Reshaping a minibinder for a Flavobacteriaceae LTD domain-containing protein

A phenylalanine stood out among the largely polar loops of this site. The target was an LTD domain-containing protein from Flavobacteriaceae, and the binder was a helical minibinder of 63 residues. Every structure here was modeled, and every binding outcome was a prediction drawn from those models, with nothing measured.

Target sequence: MKKYYFILLSIFIYSCSEDKATLPEELPPENNFSTEIFFSEYIEGTSFNKALEIVNLTGENIDLEAEAYSIRKQSNGAGDWMGEVILQGNLAHNSTFVIANESADISEITSKSNQLKTGAPLDFNGNDPVGLFKDGELVDIIGQMDNPEDFAKDQTLRRKQSITEPSLEYKAEDWNVYETNNVEDLSNY

Starting binder: NSEKEIILEILEEQKEILYEVYKILAKEHKSSSDEEEKEELDDIMYVIKDILDEIEFKIEKLQ

That phenylalanine was target F48, and Y19, Y22, K23 and A26 of the binder's first helix gathered around it. The second helix faced a charged patch, where binder K49 paired with target D128 and binder D53 with target K73. A script chose the mutations, making each mutant from the current lead, initially the starting binder.

1. For the binder carrying D50R and E56K, predicted association was strongly disfavored relative to the current lead. Binder D50 had hydrogen-bonded to target N76, while E56 sat near the like charge of target D123. Lysine might have relieved that repulsion, and arginine might have been too long beside N76, but the mutant had no reliable pose in which to check either idea.

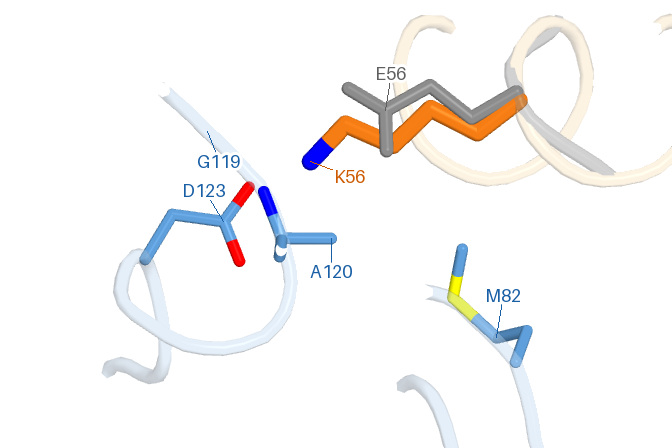
E56K laid onto the earlier pose near target M82 and D123, with the old side chain gray, the new one orange and target residues blue. Each close-up shows one of several predicted models, with close polar atoms joined by dashes; the text follows the consensus of the predictions, so the two can differ.

2. For predicted binding, K49L was detrimental. The lysine had lain against target D123 and N125 and formed a salt bridge with D128. Leucine met G119 and D123 but could not pair with a charge. The binder shifted, and despite new contacts elsewhere, its Y19, Y22 and K23 came off target F48. The lysine probably helped hold the whole binder in register.

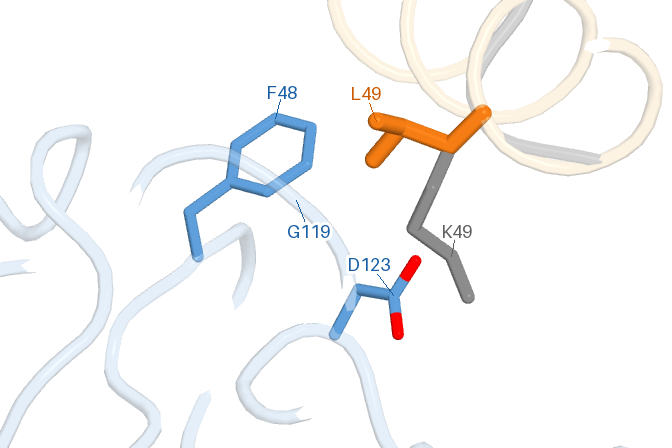
K49L, with the old binder laid onto the new pose, near target F48, G119 and D123.

3. Together, A26R, K30R, K49W and K61R sharply lowered predicted affinity. No dependable pose emerged. Binder A26 had rested on target F48, K30 had paired with D105, and K61 had only grazed D80. Losing the K49 salt bridge again was a plausible cause, as was crowding at position 26, but these could not be separated.

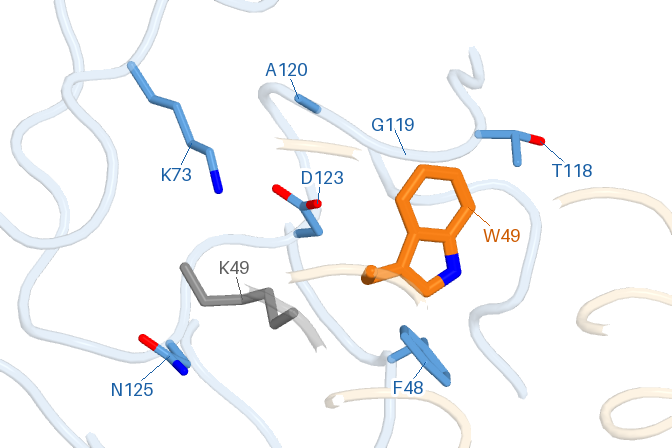
K49W among target F48, K73, D123 and N125.

4. D53Y was very harmful to predicted binding. The aspartate had formed a salt bridge with target K73, hydrogen-bonded to S75 and packed against S75 and M82. Tyrosine removed the charge and added a large ring, and the model could no longer place the binder with confidence. This single mutation suggested that the short acid earned its place despite the nearby target acids D123 and D128.

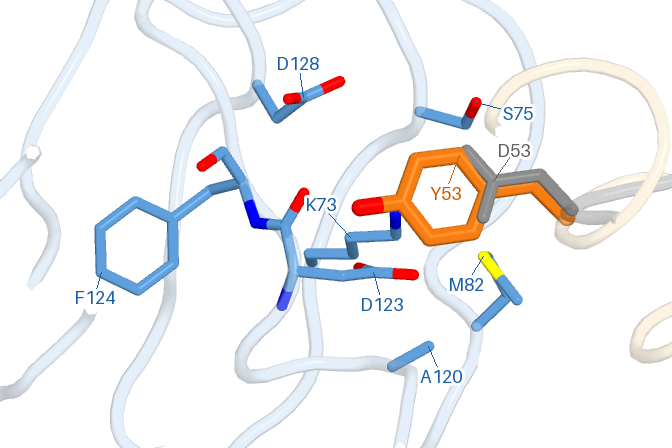
D53Y laid onto the earlier pose, near target K73, S75, D123 and D128.

5. Introducing K30L with D53Y was predicted to lower binding greatly. The pair removed the binder's salt bridges to target D105 and K73, and the pose was again uncertain. Since D53Y had done comparable damage alone, this said little about the leucine.

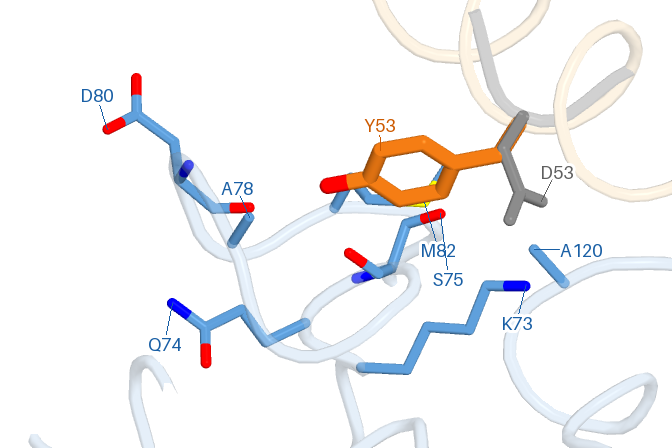
D53Y laid onto the earlier pose, beside target K73, S75 and M82.

6. In terms of predicted binding, combining Y46I, K49I, D53E and E56M was a large step backward. No convincing complex formed in the model. Binder Y46 had leaned on target N76, and E56 had been near D123. Isoleucine could not replace the charge of K49, and glutamate kept the charge of D53 at a longer reach, so the central salt bridges may have been disturbed together.

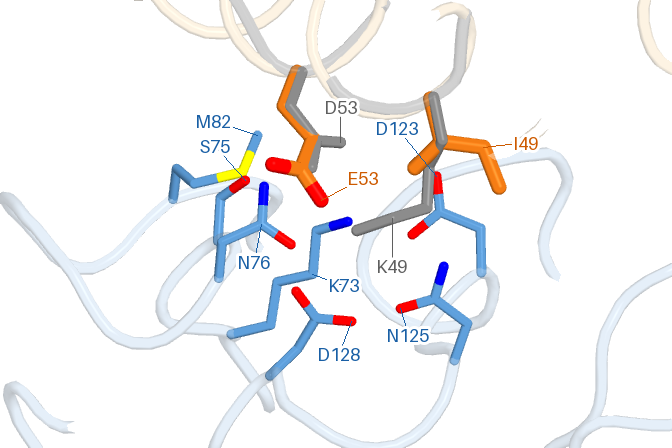
D53E and K49I laid onto the earlier pose, near target K73, N125 and D128.

7. With D42E and M45F, predicted association was favored over the current lead. Neither position touched the target steadily before or after, so direct contacts did not explain the gain. Nearby, binder Y46 picked up packing on target N125 and a hydrogen bond to K153, and K49 gained a hydrogen bond to N76, perhaps through a subtle settling of the helix. This mutant became the current lead.

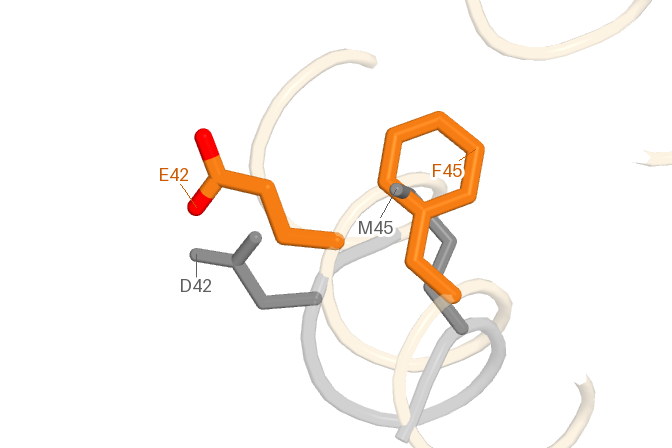
D42E and M45F, with no target residue close enough to be drawn.

8. E56S with E60D was detrimental to modeled binding. In the current lead, both glutamates packed on target M82, and E60 hydrogen-bonded to the backbone of G83. The shorter replacements only brushed that loop. Aspartate preserved the charge at position 60, so lost reach at one or both positions seemed the likelier problem.

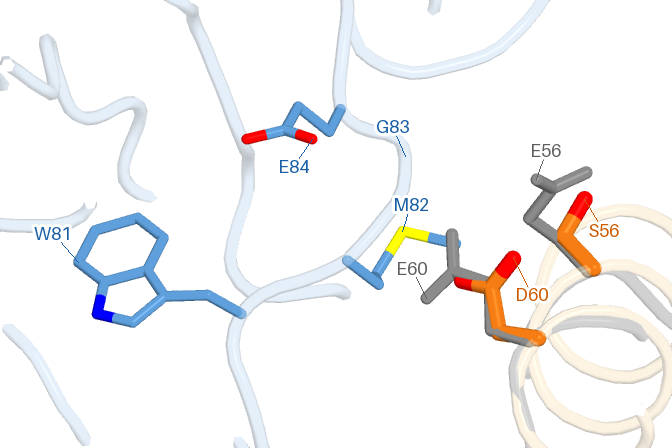
E56S and E60D beside the target loop from W81 to E84.

9. E60Y, on its own, lowered predicted affinity steeply. Tyrosine kept no steady contact with the target, giving up both M82 and the G83 backbone. Binder F45 and K49 gained some packing, but Y19 and K23 lost target F48, and Y19 lost a hydrogen bond to N101. The glutamate apparently secured one end of the interface in a way that a bulky ring could not.

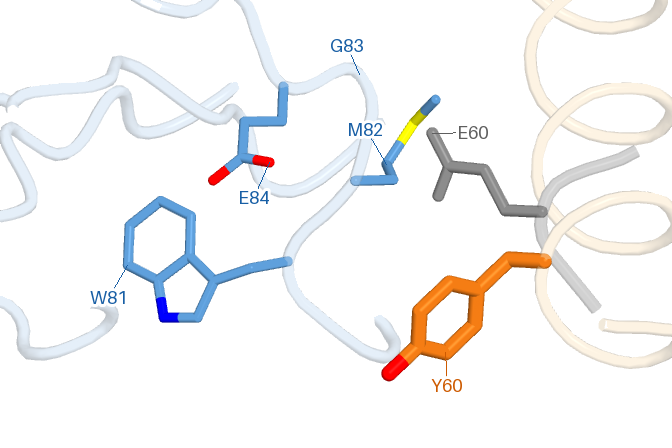
E60Y near target W81, M82, G83 and E84.

10. The pairing of K30L and Y46D was predicted to be beneficial. Leucine gave up the salt bridge to target D105 and scarcely met that residue. Where tyrosine had packed on target N125 and hydrogen-bonded to K153, aspartate made a hydrogen bond to N125 and a salt bridge with K153. A small acid plausibly suited these polar partners, although neither mutation was tested alone. Both were carried forward.

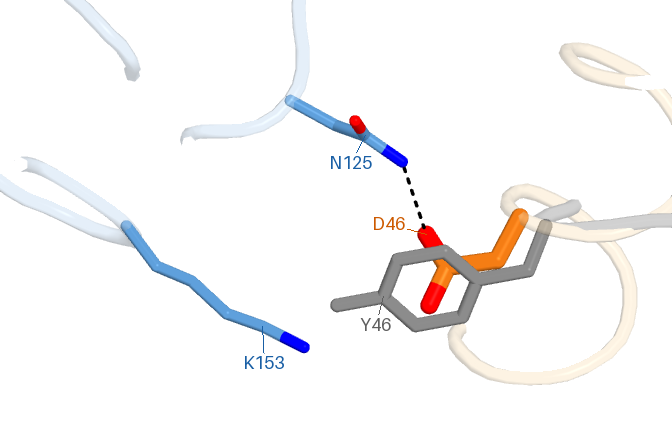
Y46D with target N125 and K153.

11. Introducing Y22M was predicted to raise binding. Methionine packed on target F48, as tyrosine had. Around it, binder F45 now reached target S47 and F48, and H29 reached T46. A slimmer, more flexible side chain may have let both helices close around this loop. The mutant took over as the current lead.

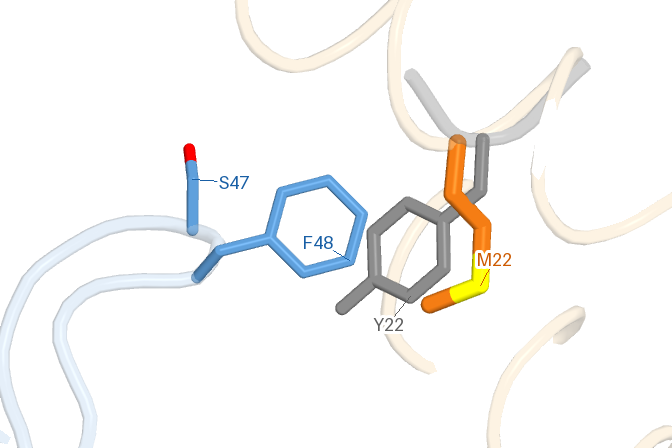
Y22M beside target S47 and F48.

12. In predicted binding, N1Q with D50N was neither a gain nor a loss. Binder position 1 stayed clear of the target, and asparagine at 50 kept the hydrogen bond to target N76. That bond evidently did not require a negative charge. The current lead was retained.

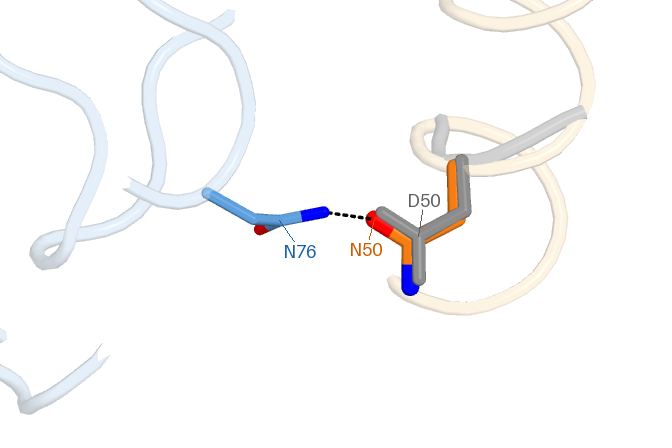
D50N with target N76.

13. For the binder carrying M22Q, H29I, D50N and E56Q, computed association was favored over the current lead. The glutamines preserved packing on target F48 and M82, respectively, and N50 still bonded to N76. Isoleucine lost the histidine's contact with T46 and only skimmed S47. Binder E42 now packed on T46 and hydrogen-bonded to the S47 backbone, while D53 lost its packing on M82. Shedding negative charge near an acidic patch may have helped, but no single mutation could be credited. All four were kept.

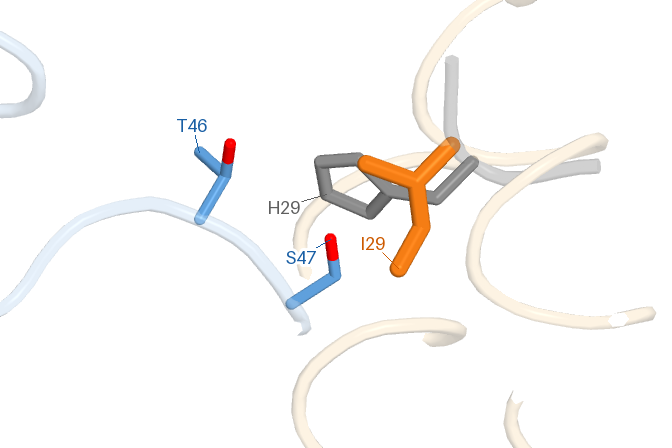
H29I near target T46 and S47.

14. E42L with D53N was severely harmful to predicted binding. The model offered no trustworthy pose. Leucine could not make the hydrogen bond from binder E42 to the target S47 backbone, and asparagine, though close to aspartate in shape, could not form a salt bridge with K73. The result was consistent with a need for charge at 53, though E42L might have shared the blame.

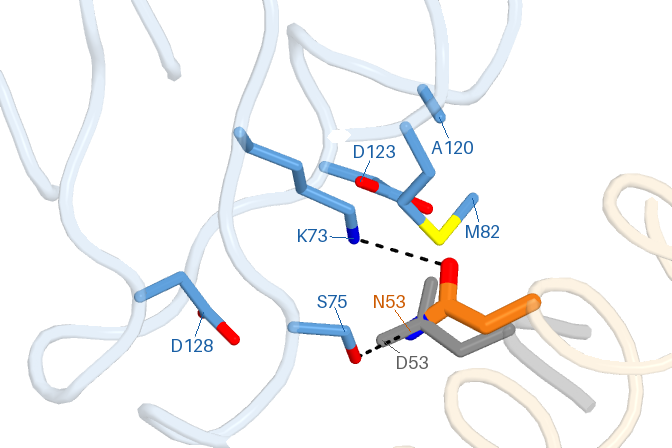
D53N among target K73, S75, D123 and D128.

15. Introducing A26I and D46K was expected to lower binding. Isoleucine packed on target S47 as well as F48, but lysine lost the aspartate's hydrogen bond to N125. Binder D53 regained M82, while E42 came away from target T46 and S47, and L30 from D105. The larger residue at 26 may have wedged the loop away, or a positive charge at 46 may have been unwelcome near target K153.

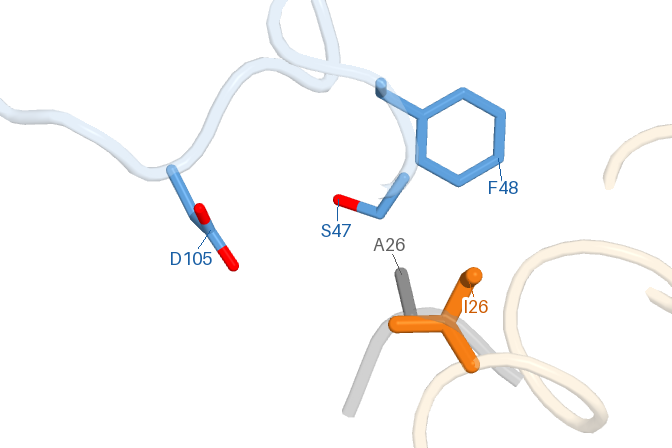
A26I near target S47, F48 and D105.

16. In terms of modeled binding, the set E42L, K49Y, D53Y and E60A was a major step backward. The binder adopted a different pose. Its Y49 packed on and hydrogen-bonded to target D123, Y53 moved over to F48, A60 hardly reached S47 and F48, and L42 had no steady partner. The new aromatic contacts apparently could not make up for the lost salt bridges and backbone hydrogen bonds.

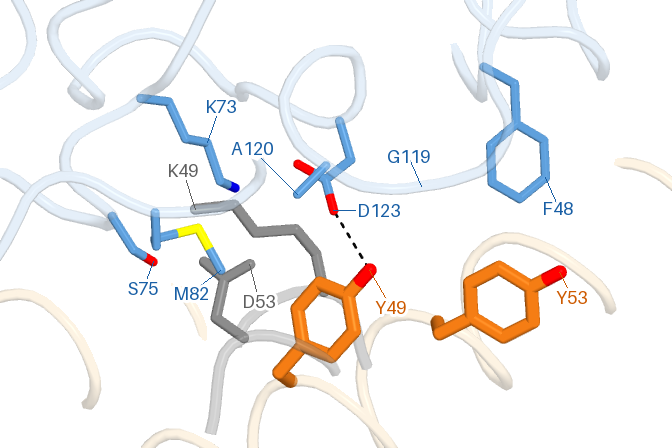
K49Y and D53Y with target F48, K73, M82 and D123.

17. With Q22R and D53M, predicted association was strongly disfavored relative to the current lead. Binder Q22 had packed on target F48, and D53 had engaged K73 and S75. With no credible pose, the effect of arginine was unknown, but methionine lacked the acid group for either polar bond, and the loss matched every other mutant that replaced D53.

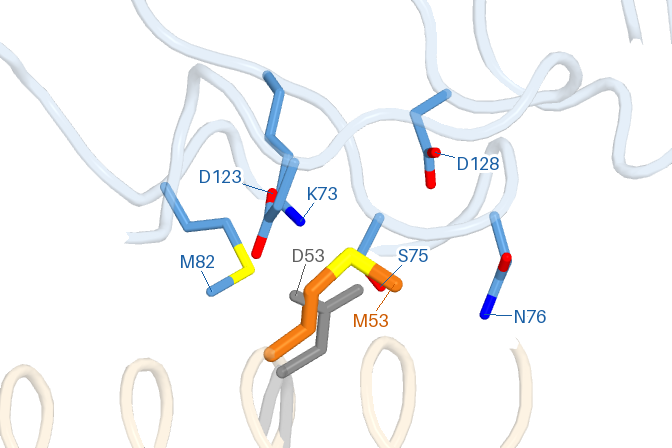
D53M laid onto the earlier pose, near target K73, S75 and D128.

The best design overall was mutant 13, which had a confidently modeled interface and was predicted to bind far better than the starting binder. It differed from the start by Y22Q, H29I, K30L, D42E, M45F, Y46D, D50N and E56Q.

Final binder: NSEKEIILEILEEQKEILYEVQKILAKEILSSSDEEEKEELEDIFDVIKNILDEIQFKIEKLQ

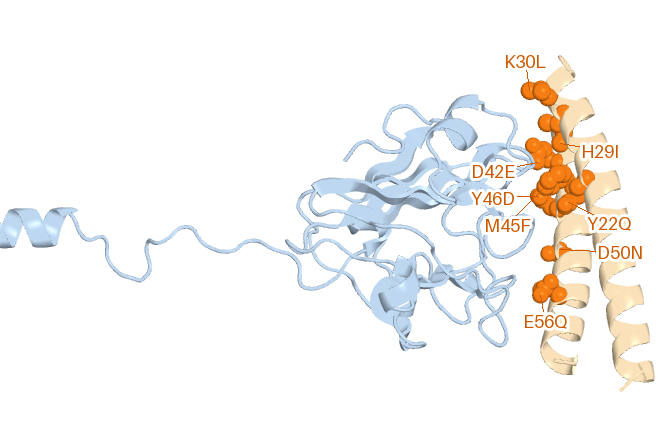
The whole final complex, with the target pale blue, the binder pale orange and side chains that differ from the start as orange spheres.

So what did this target want? At the center, the predictions favored complementary charges: binder D53 for target K73 and S75, and binder K49 for target D128, N125 and N76. Beside them, they favored short polar side chains, with aspartate at 46 facing target N125 and asparagine or aspartate at 50 facing N76. At one end, they favored reach, with glutamate at 60 bonding to the target G83 backbone and glutamine at 56 lying on M82.

Around target F48, the favored arrangement was close packing by binder A26, K23, F45 and a flexible residue at 22, where methionine improved on tyrosine and glutamine also served. Binder E42 held the neighboring S47 backbone, and Y19 rested on target T118 and G119. The salt bridge from binder position 30 appeared dispensable.

The predictions argued most clearly against replacing K49, D53 or E60, especially with hydrophobic or aromatic side chains. With less certainty, because those mutations came in combinations, they also argued against enlarging A26, shortening position 56, putting leucine at 42, or placing a positive charge at 46 or 50.